Engineer: The surface our binder covers is a mostly helical patch on a bacterial antibiotic biosynthesis monooxygenase. The binder is a nanobody, numbered sequentially along its chain.

Target: MTAYNVVRMRVKEGREQDFIDRNWQVDPELMKGLKRISIVSTGDRNYCLIGEWEDAEAIAGAGPIMISALDTFRDTLEDLGLGTGVTEAMSGEAVIVGYGKGESP

Starting nanobody: QVKLQQSGGGLVQPGGSLRLSCAASESISNFVGMGWYRQAPGNQRELVATIFSTGSILYADSVKGRFTISRDNAKNTVYLQMNNLEPGDTAVYYCNLVLRISSESREKYWGQGTQVTVSS

Analyst: On the target, that patch runs from Gln17 to Glu29, with Thr72 alongside. It is largely acidic, through Asp18, Asp21, Asp27 and Glu29, but also presents Arg22, Trp24 and Gln25. All structures here are computed, and every verdict on binding is a prediction from a modelled interface, not a measurement.

Engineer: The first candidate swaps the nanobody's phenylalanine 52 to aspartate and serine 56 to arginine, both in CDR2. Is predicted binding preserved, improved or reduced?

Analyst: Greatly reduced. Phe52 lies against target Asp21 and Arg22, and Ser56 hydrogen-bonds to target Asp18 and Arg22. With both replaced, the model finds no reliable pose. Each new side chain would face a like charge, but the two effects can't be separated here.

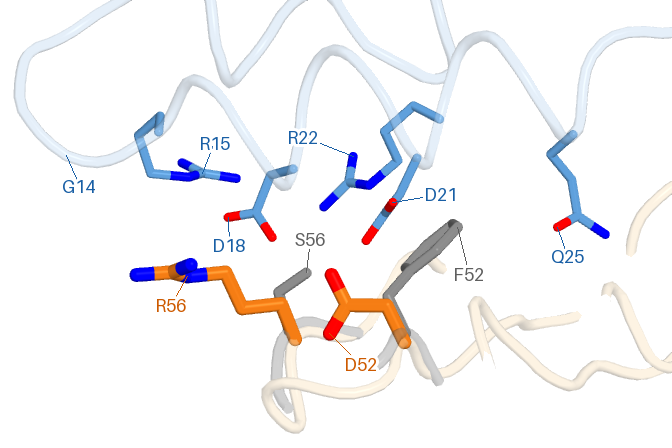
Phenylalanine 52 to aspartate and serine 56 to arginine, overlaid on the earlier pose near target Asp18, Asp21 and Arg22, with old side chains gray, new ones orange and target residues blue. Only one of the repeated predictions is pictured each time, with dashes for its possible hydrogen bonds; the discussion ignores those that don't recur across predictions.

Engineer: Would one anticipate lower predicted affinity from serine 56 to asparagine with arginine 106 to valine?

Analyst: Yes, weaker binding is predicted, with no dependable pose. Arg106, in CDR3, rests on the target's Trp24, hydrogen-bonds to the backbone of Trp24 and Val26, and forms salt bridges with Asp27 and Glu29. Valine can't supply those polar contacts, though Asn56 may contribute to the loss. The starting nanobody remains the working design.

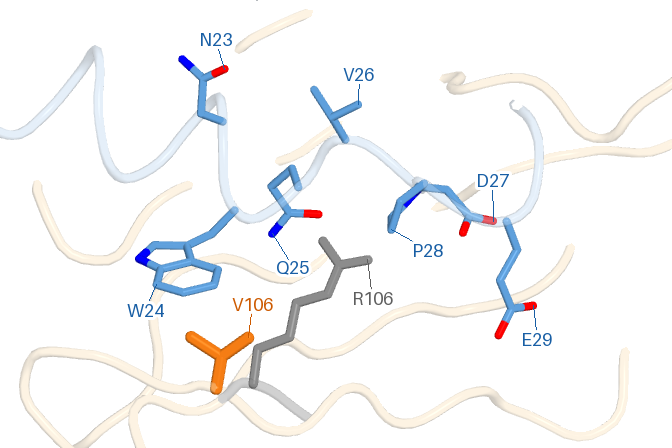
Arginine 106 to valine, with target Trp24, Val26, Asp27 and Glu29.

Engineer: Is phenylalanine 52 to glutamate, alone, expected to increase affinity?

Analyst: No, a large decrease is expected, and the docking is uncertain. The likely cost is losing the ring that covers target Asp21 and Arg22. Glutamate could in principle pair with that arginine, but it would also sit beside the aspartate.

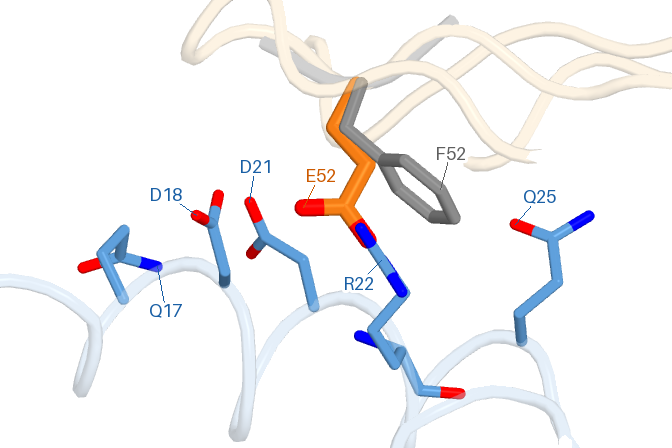
Phenylalanine 52 to glutamate, overlaid on the earlier pose near target Asp21 and Arg22.

Engineer: Good or bad for predicted binding: asparagine 96 to arginine, in CDR3?

Analyst: Good, by the prediction. Asn96 hydrogen-bonds to target Gln25. Arginine keeps that link, adds one to the Gln25 backbone, and reaches target Asp27 for a salt bridge. A long, positive side chain seems to suit this acidic edge, even though the nanobody's Tyr37 loses its bond to Gln25. This becomes the working design.

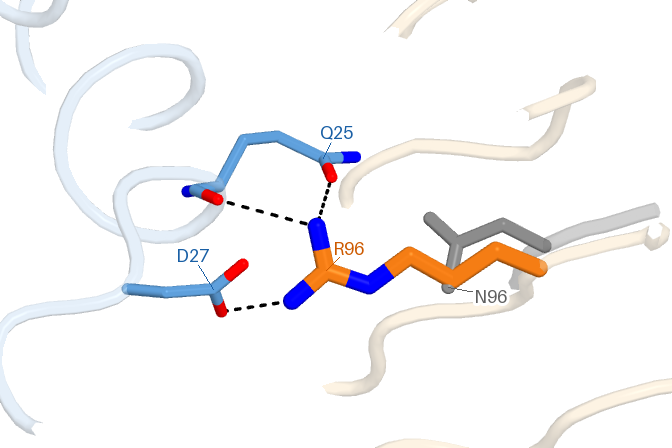
Asparagine 96 to arginine, with target Gln25 and Asp27.

Engineer: On that design, does phenylalanine 52 to tyrosine preserve, improve or reduce modelled binding?

Analyst: It sharply reduces predicted binding. Phe52 now nestles against target Gln25 as well as Asp21 and Arg22, whereas tyrosine yields no trustworthy pose. It adds only a hydroxyl, so I infer that the site has little tolerance for extra length or polarity.

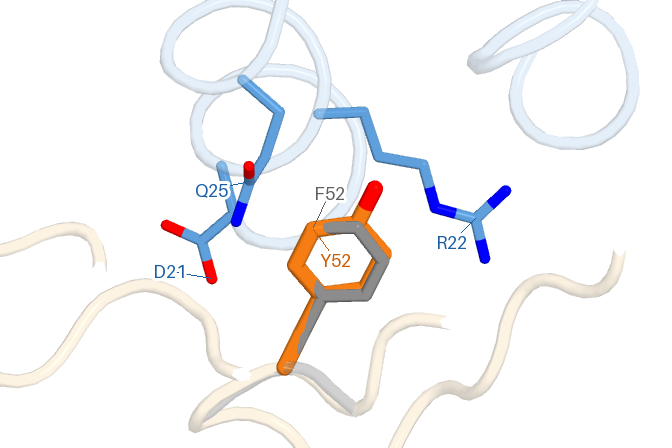
Phenylalanine 52 to tyrosine, overlaid on the earlier pose near target Asp21, Arg22 and Gln25.

Engineer: Is the candidate with serine 56 to glutamate expected to bind less well than the working design?

Analyst: Yes, far weaker binding is expected. Ser56 hydrogen-bonds to target Arg22, so a salt bridge might seem within reach, but the model can't place the candidate with confidence. Target Asp18 is also close. Since every replacement so far is larger than serine, space may be limiting, although only this one is tested alone.

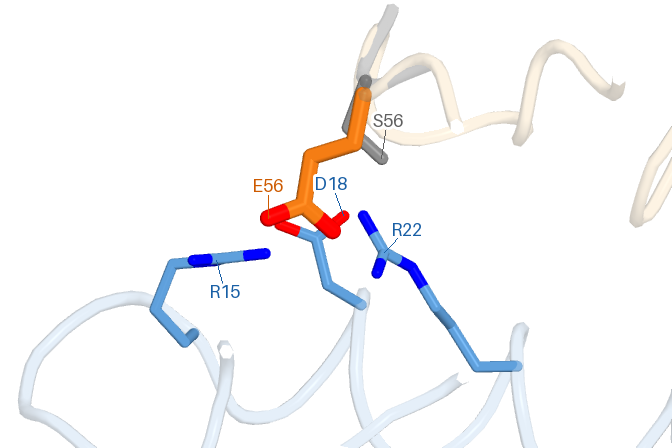
Serine 56 to glutamate, overlaid on the earlier pose near target Asp18 and Arg22.

Engineer: Is an affinity gain expected from phenylalanine 52 to aspartate by itself?

Analyst: No, a steep drop is expected, again without a settled pose. So this swap is damaging even with Ser56 intact. A short carboxylate presumably can't replace the ring's broad contact with target Asp21, Arg22 and Gln25.

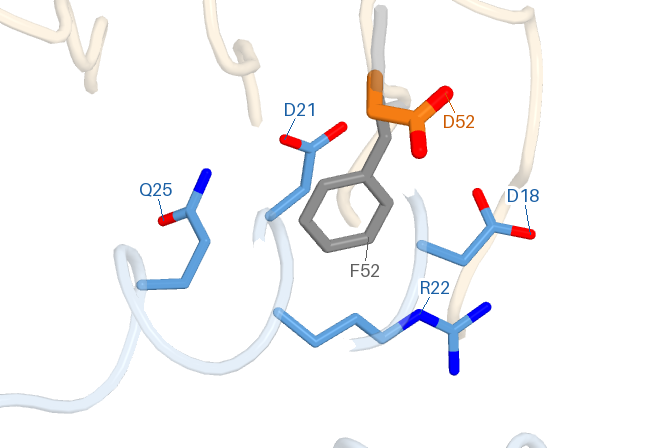
Phenylalanine 52 to aspartate, overlaid on the earlier pose near target Asp21, Arg22 and Gln25.

Engineer: Is phenylalanine 52 to isoleucine good or bad for computed binding?

Analyst: Very bad, the model predicts, and no convincing pose emerges. Isoleucine is hydrophobic but branched rather than flat. That suggests this hollow in the target selects for shape as well as for a nonpolar side chain.

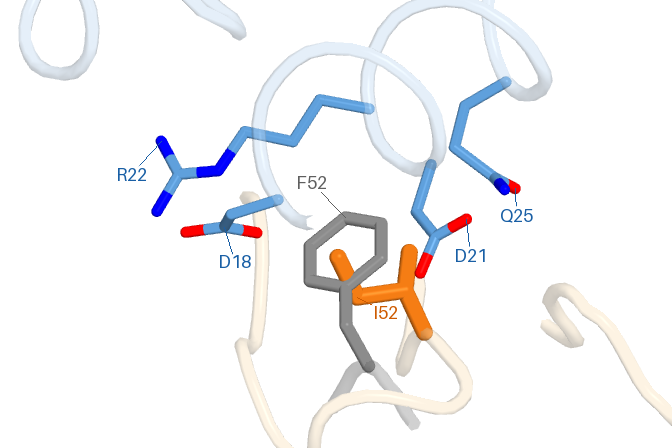
Phenylalanine 52 to isoleucine, with target Asp21, Arg22 and Gln25.

Engineer: Take valine 98 to isoleucine with arginine 100 to lysine, both in CDR3. Is predicted binding preserved, improved or reduced?

Analyst: Improved, in the prediction. Each position keeps its partner, Ile98 against target Gln25 and Lys100 against target Trp24. Elsewhere, the nanobody's Thr50 gains packing and a hydrogen bond with Gln25, and its Leu58 touches target Arg22, while Arg96 gives up its bond to the Gln25 side chain. The interface may be settling more snugly, but neither swap can take the credit alone. Both enter the working design.

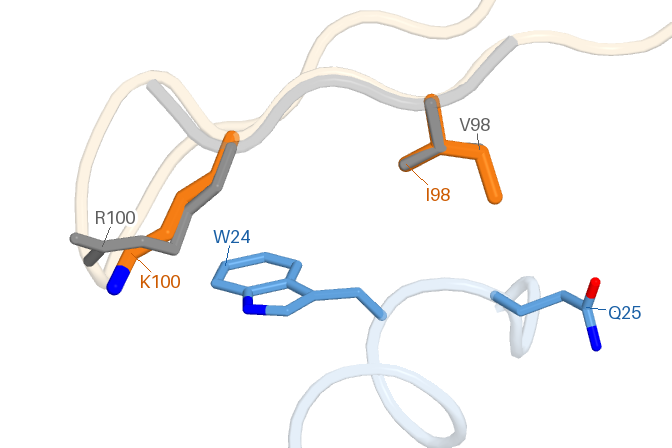
Valine 98 to isoleucine and arginine 100 to lysine, with target Trp24 and Gln25.

Engineer: Would one anticipate poorer modelled binding with arginine 106 to asparagine?

Analyst: Yes, much poorer binding is predicted, and the pose becomes unreliable. Asparagine can hydrogen-bond, but like valine it is short and neutral. It probably can't lie along target Trp24, reach the neighbouring backbone and pair with Asp27 and Glu29 as arginine does.

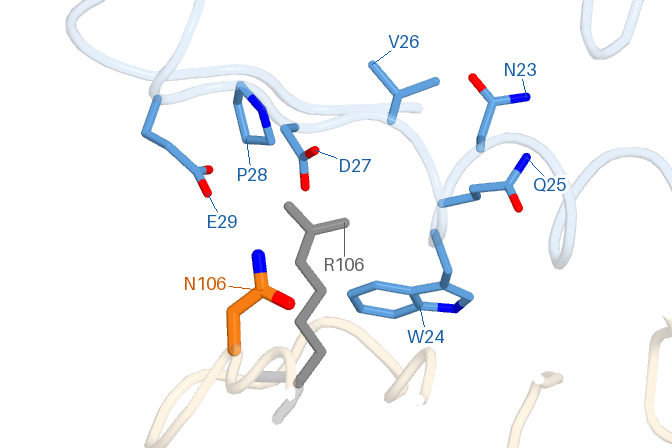
Arginine 106 to asparagine, overlaid on the earlier pose near target Trp24, Val26, Asp27 and Glu29.

Engineer: Is isoleucine 28 to phenylalanine, in CDR1, expected to raise affinity?

Analyst: Yes, an increase is expected. Neither side chain makes lasting contact with the target, and the only gain is the nanobody's Thr54 packing against target Asp18. The ring might influence how the loops sit, but the contacts don't really explain the result. Phe28 joins the working design.

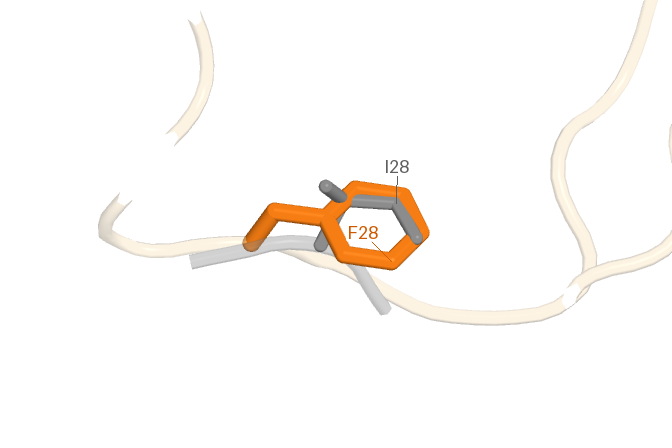
Isoleucine 28 to phenylalanine, with no target residue close enough to be drawn.

Engineer: Good or bad: serine 102 to leucine, in CDR3?

Analyst: Predicted to be very bad for binding. Ser102 only grazes target Trp24, and leucine might seem a natural partner for that ring, yet the model loses confidence in the pose. So faint a contact doesn't account for the loss; perhaps the loop's shape depends on serine.

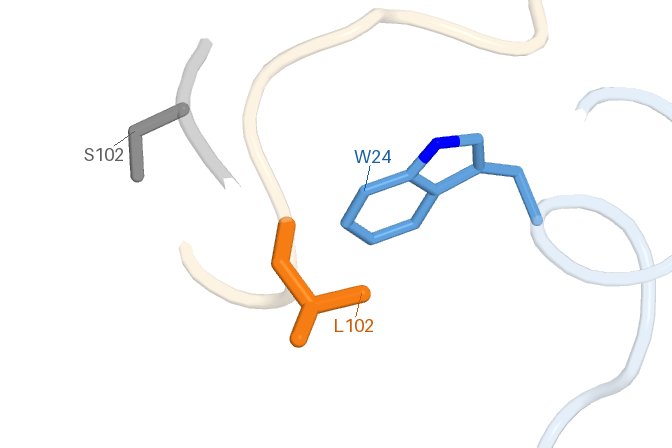
Serine 102 to leucine, overlaid on the earlier pose near target Trp24.

Engineer: With serine 53 to leucine and serine 103 to asparagine, is computed binding preserved, improved or reduced?

Analyst: Heavily reduced, as modelled. Ser53 hydrogen-bonds to target Asp21 through both its backbone and its hydroxyl, whereas Leu53 holds no stable contact. Position 103 just brushes target Trp24 either way. The nanobody also loses Thr54's packing on Asp18 and Arg106's salt bridges to Asp27 and Glu29. Losing the grip on Asp21 is a plausible cause, though neither swap is tested separately.

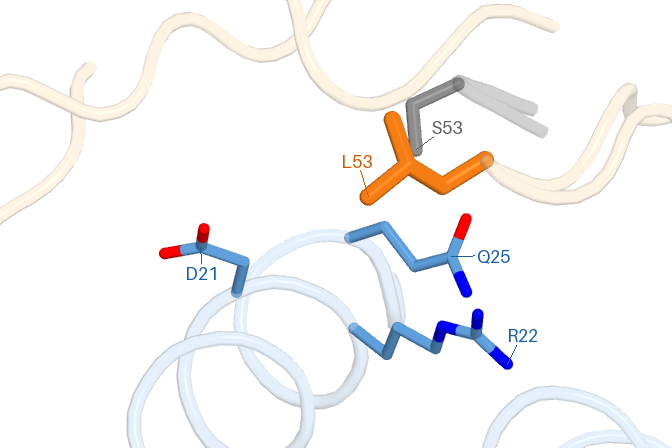
Serine 53 to leucine, with the old binder overlaid on the new pose near target Asp21, Arg22 and Gln25.

Engineer: Would one anticipate that leucine 58 to glutamate, in CDR2, weakens predicted binding?

Analyst: Yes, a large weakening is predicted. Leu58 leans on target Thr72. Glutamate keeps that contact and even adds a hydrogen bond to target Gln25, so lost contacts aren't the explanation. Partly burying a negative charge near target Asp71 may cost more than the new bond returns.

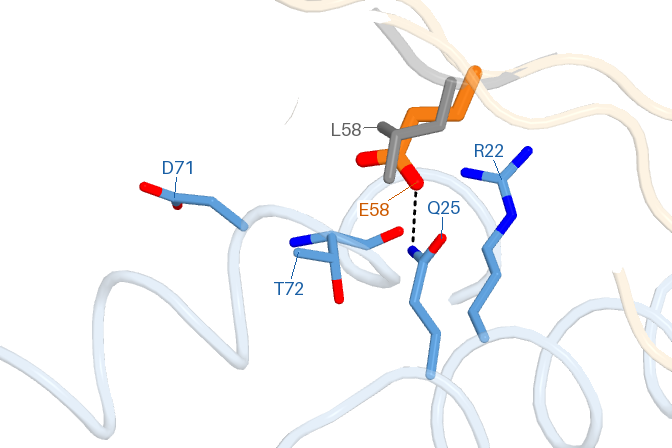
Leucine 58 to glutamate, with target Arg22, Gln25, Asp71 and Thr72.

Engineer: Is leucine 58 to valine expected to increase affinity?

Analyst: No, a major decrease is expected. Valine touches target Arg22 and Thr72, and the framework's Tyr37 and Leu47 pick up contacts with target Gln25. But the nanobody's Ser53 loses its side-chain bond to Asp21, its Arg106 loses its salt bridges, and its Asp61 approaches the like-charged target Asp71. The shorter side chain may let the nanobody tilt. With the glutamate result, this suggests that both leucine's length and its nonpolar character matter.

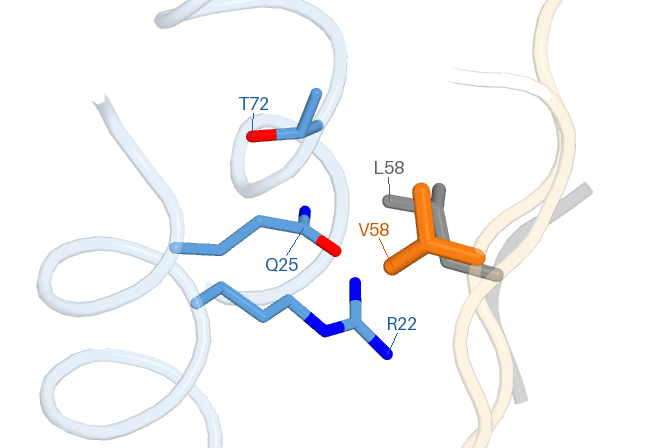
Leucine 58 to valine, with target Arg22, Gln25 and Thr72.

Engineer: For modelled binding, is threonine 54 to tyrosine, in CDR2, good or bad?

Analyst: Very bad, according to the prediction. Thr54 sits against target Gln17 and Asp18 and hydrogen-bonds to the latter. Tyrosine retains only the Gln17 contact. Its hydroxyl is probably held too far out to serve Asp18.

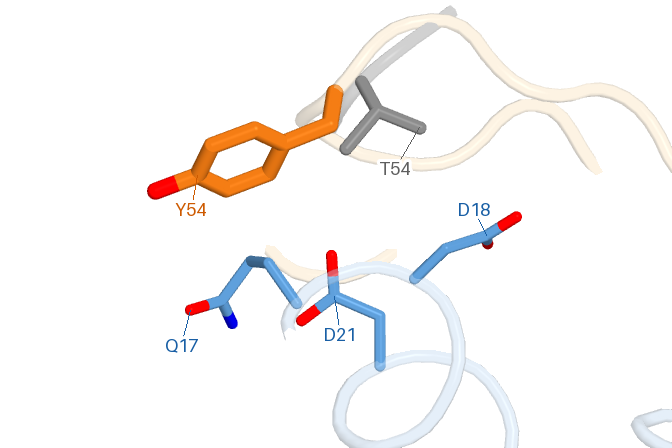
Threonine 54 to tyrosine, with target Gln17, Asp18 and Asp21.

Engineer: Does phenylalanine 52 to histidine leave predicted binding preserved, improved or reduced?

Analyst: Strongly reduced in the model, with no credible pose. Histidine is flat, but smaller and more polar. Together with the other swaps here, that suggests target Asp21, Arg22 and Gln25 frame a space closely matched to a plain phenyl ring.

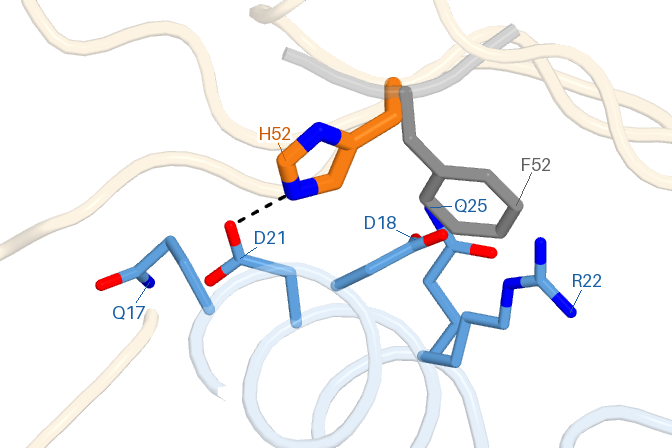
Phenylalanine 52 to histidine, with target Asp21, Arg22 and Gln25.

Engineer: Would one anticipate lower computed affinity from threonine 50 to isoleucine, in CDR2?

Analyst: Yes, far weaker binding is predicted, and the placement is uncertain. Thr50 both touches target Gln25 and hydrogen-bonds to it. Isoleucine keeps the branching but trades the hydroxyl for extra bulk, which probably removes the bond and crowds the glutamine.

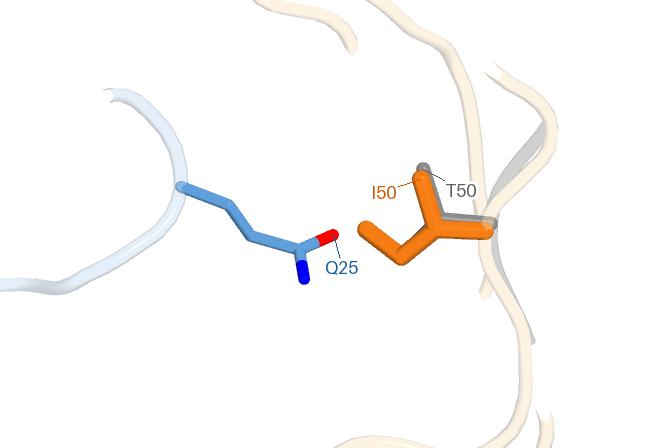
Threonine 50 to isoleucine, overlaid on the earlier pose near target Gln25.

Engineer: Which design is best overall?

Analyst: The one carrying Phe28, Arg96, Ile98 and Lys100. It is predicted to bind far better than the start, though its modelled interface is only moderately confident.

Its sequence: QVKLQQSGGGLVQPGGSLRLSCAASESFSNFVGMGWYRQAPGNQRELVATIFSTGSILYADSVKGRFTISRDNAKNTVYLQMNNLEPGDTAVYYCRLILKISSESREKYWGQGTQVTVSS

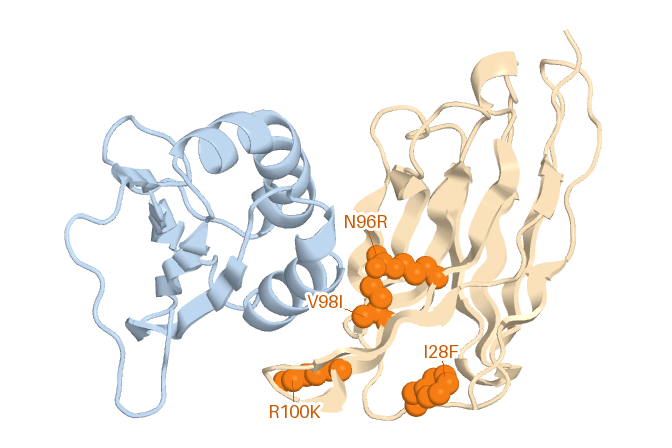
The whole final complex, with the target pale blue, the binder pale orange and the side chains that differ from the start as orange spheres.

Engineer: So what does this target want from a binder?

Analyst: The predictions favor long, positive side chains facing target Asp27 and Glu29: the nanobody's Arg96 and Arg106, accompanied by Lys108. Along the helix, they favor Phe52 against target Asp21, Arg22 and Gln25, surrounded by small hydroxyl residues: Thr50 for Gln25, Ser53 for Asp21, Thr54 for Asp18 and Ser56 for Arg22. Leu58 suits target Thr72. Ile98 and Lys100 are favored as a pair over target Gln25 and Trp24, and Phe28 seems to help indirectly.

They disfavor every tested replacement of Phe52, acidic residues at 56 or 58, shortening Leu58 or Arg106, and bulkier side chains in place of the small CDR2 residues or Ser102. Even a swap that adds a contact can lower predicted affinity, so judge it by the whole interface.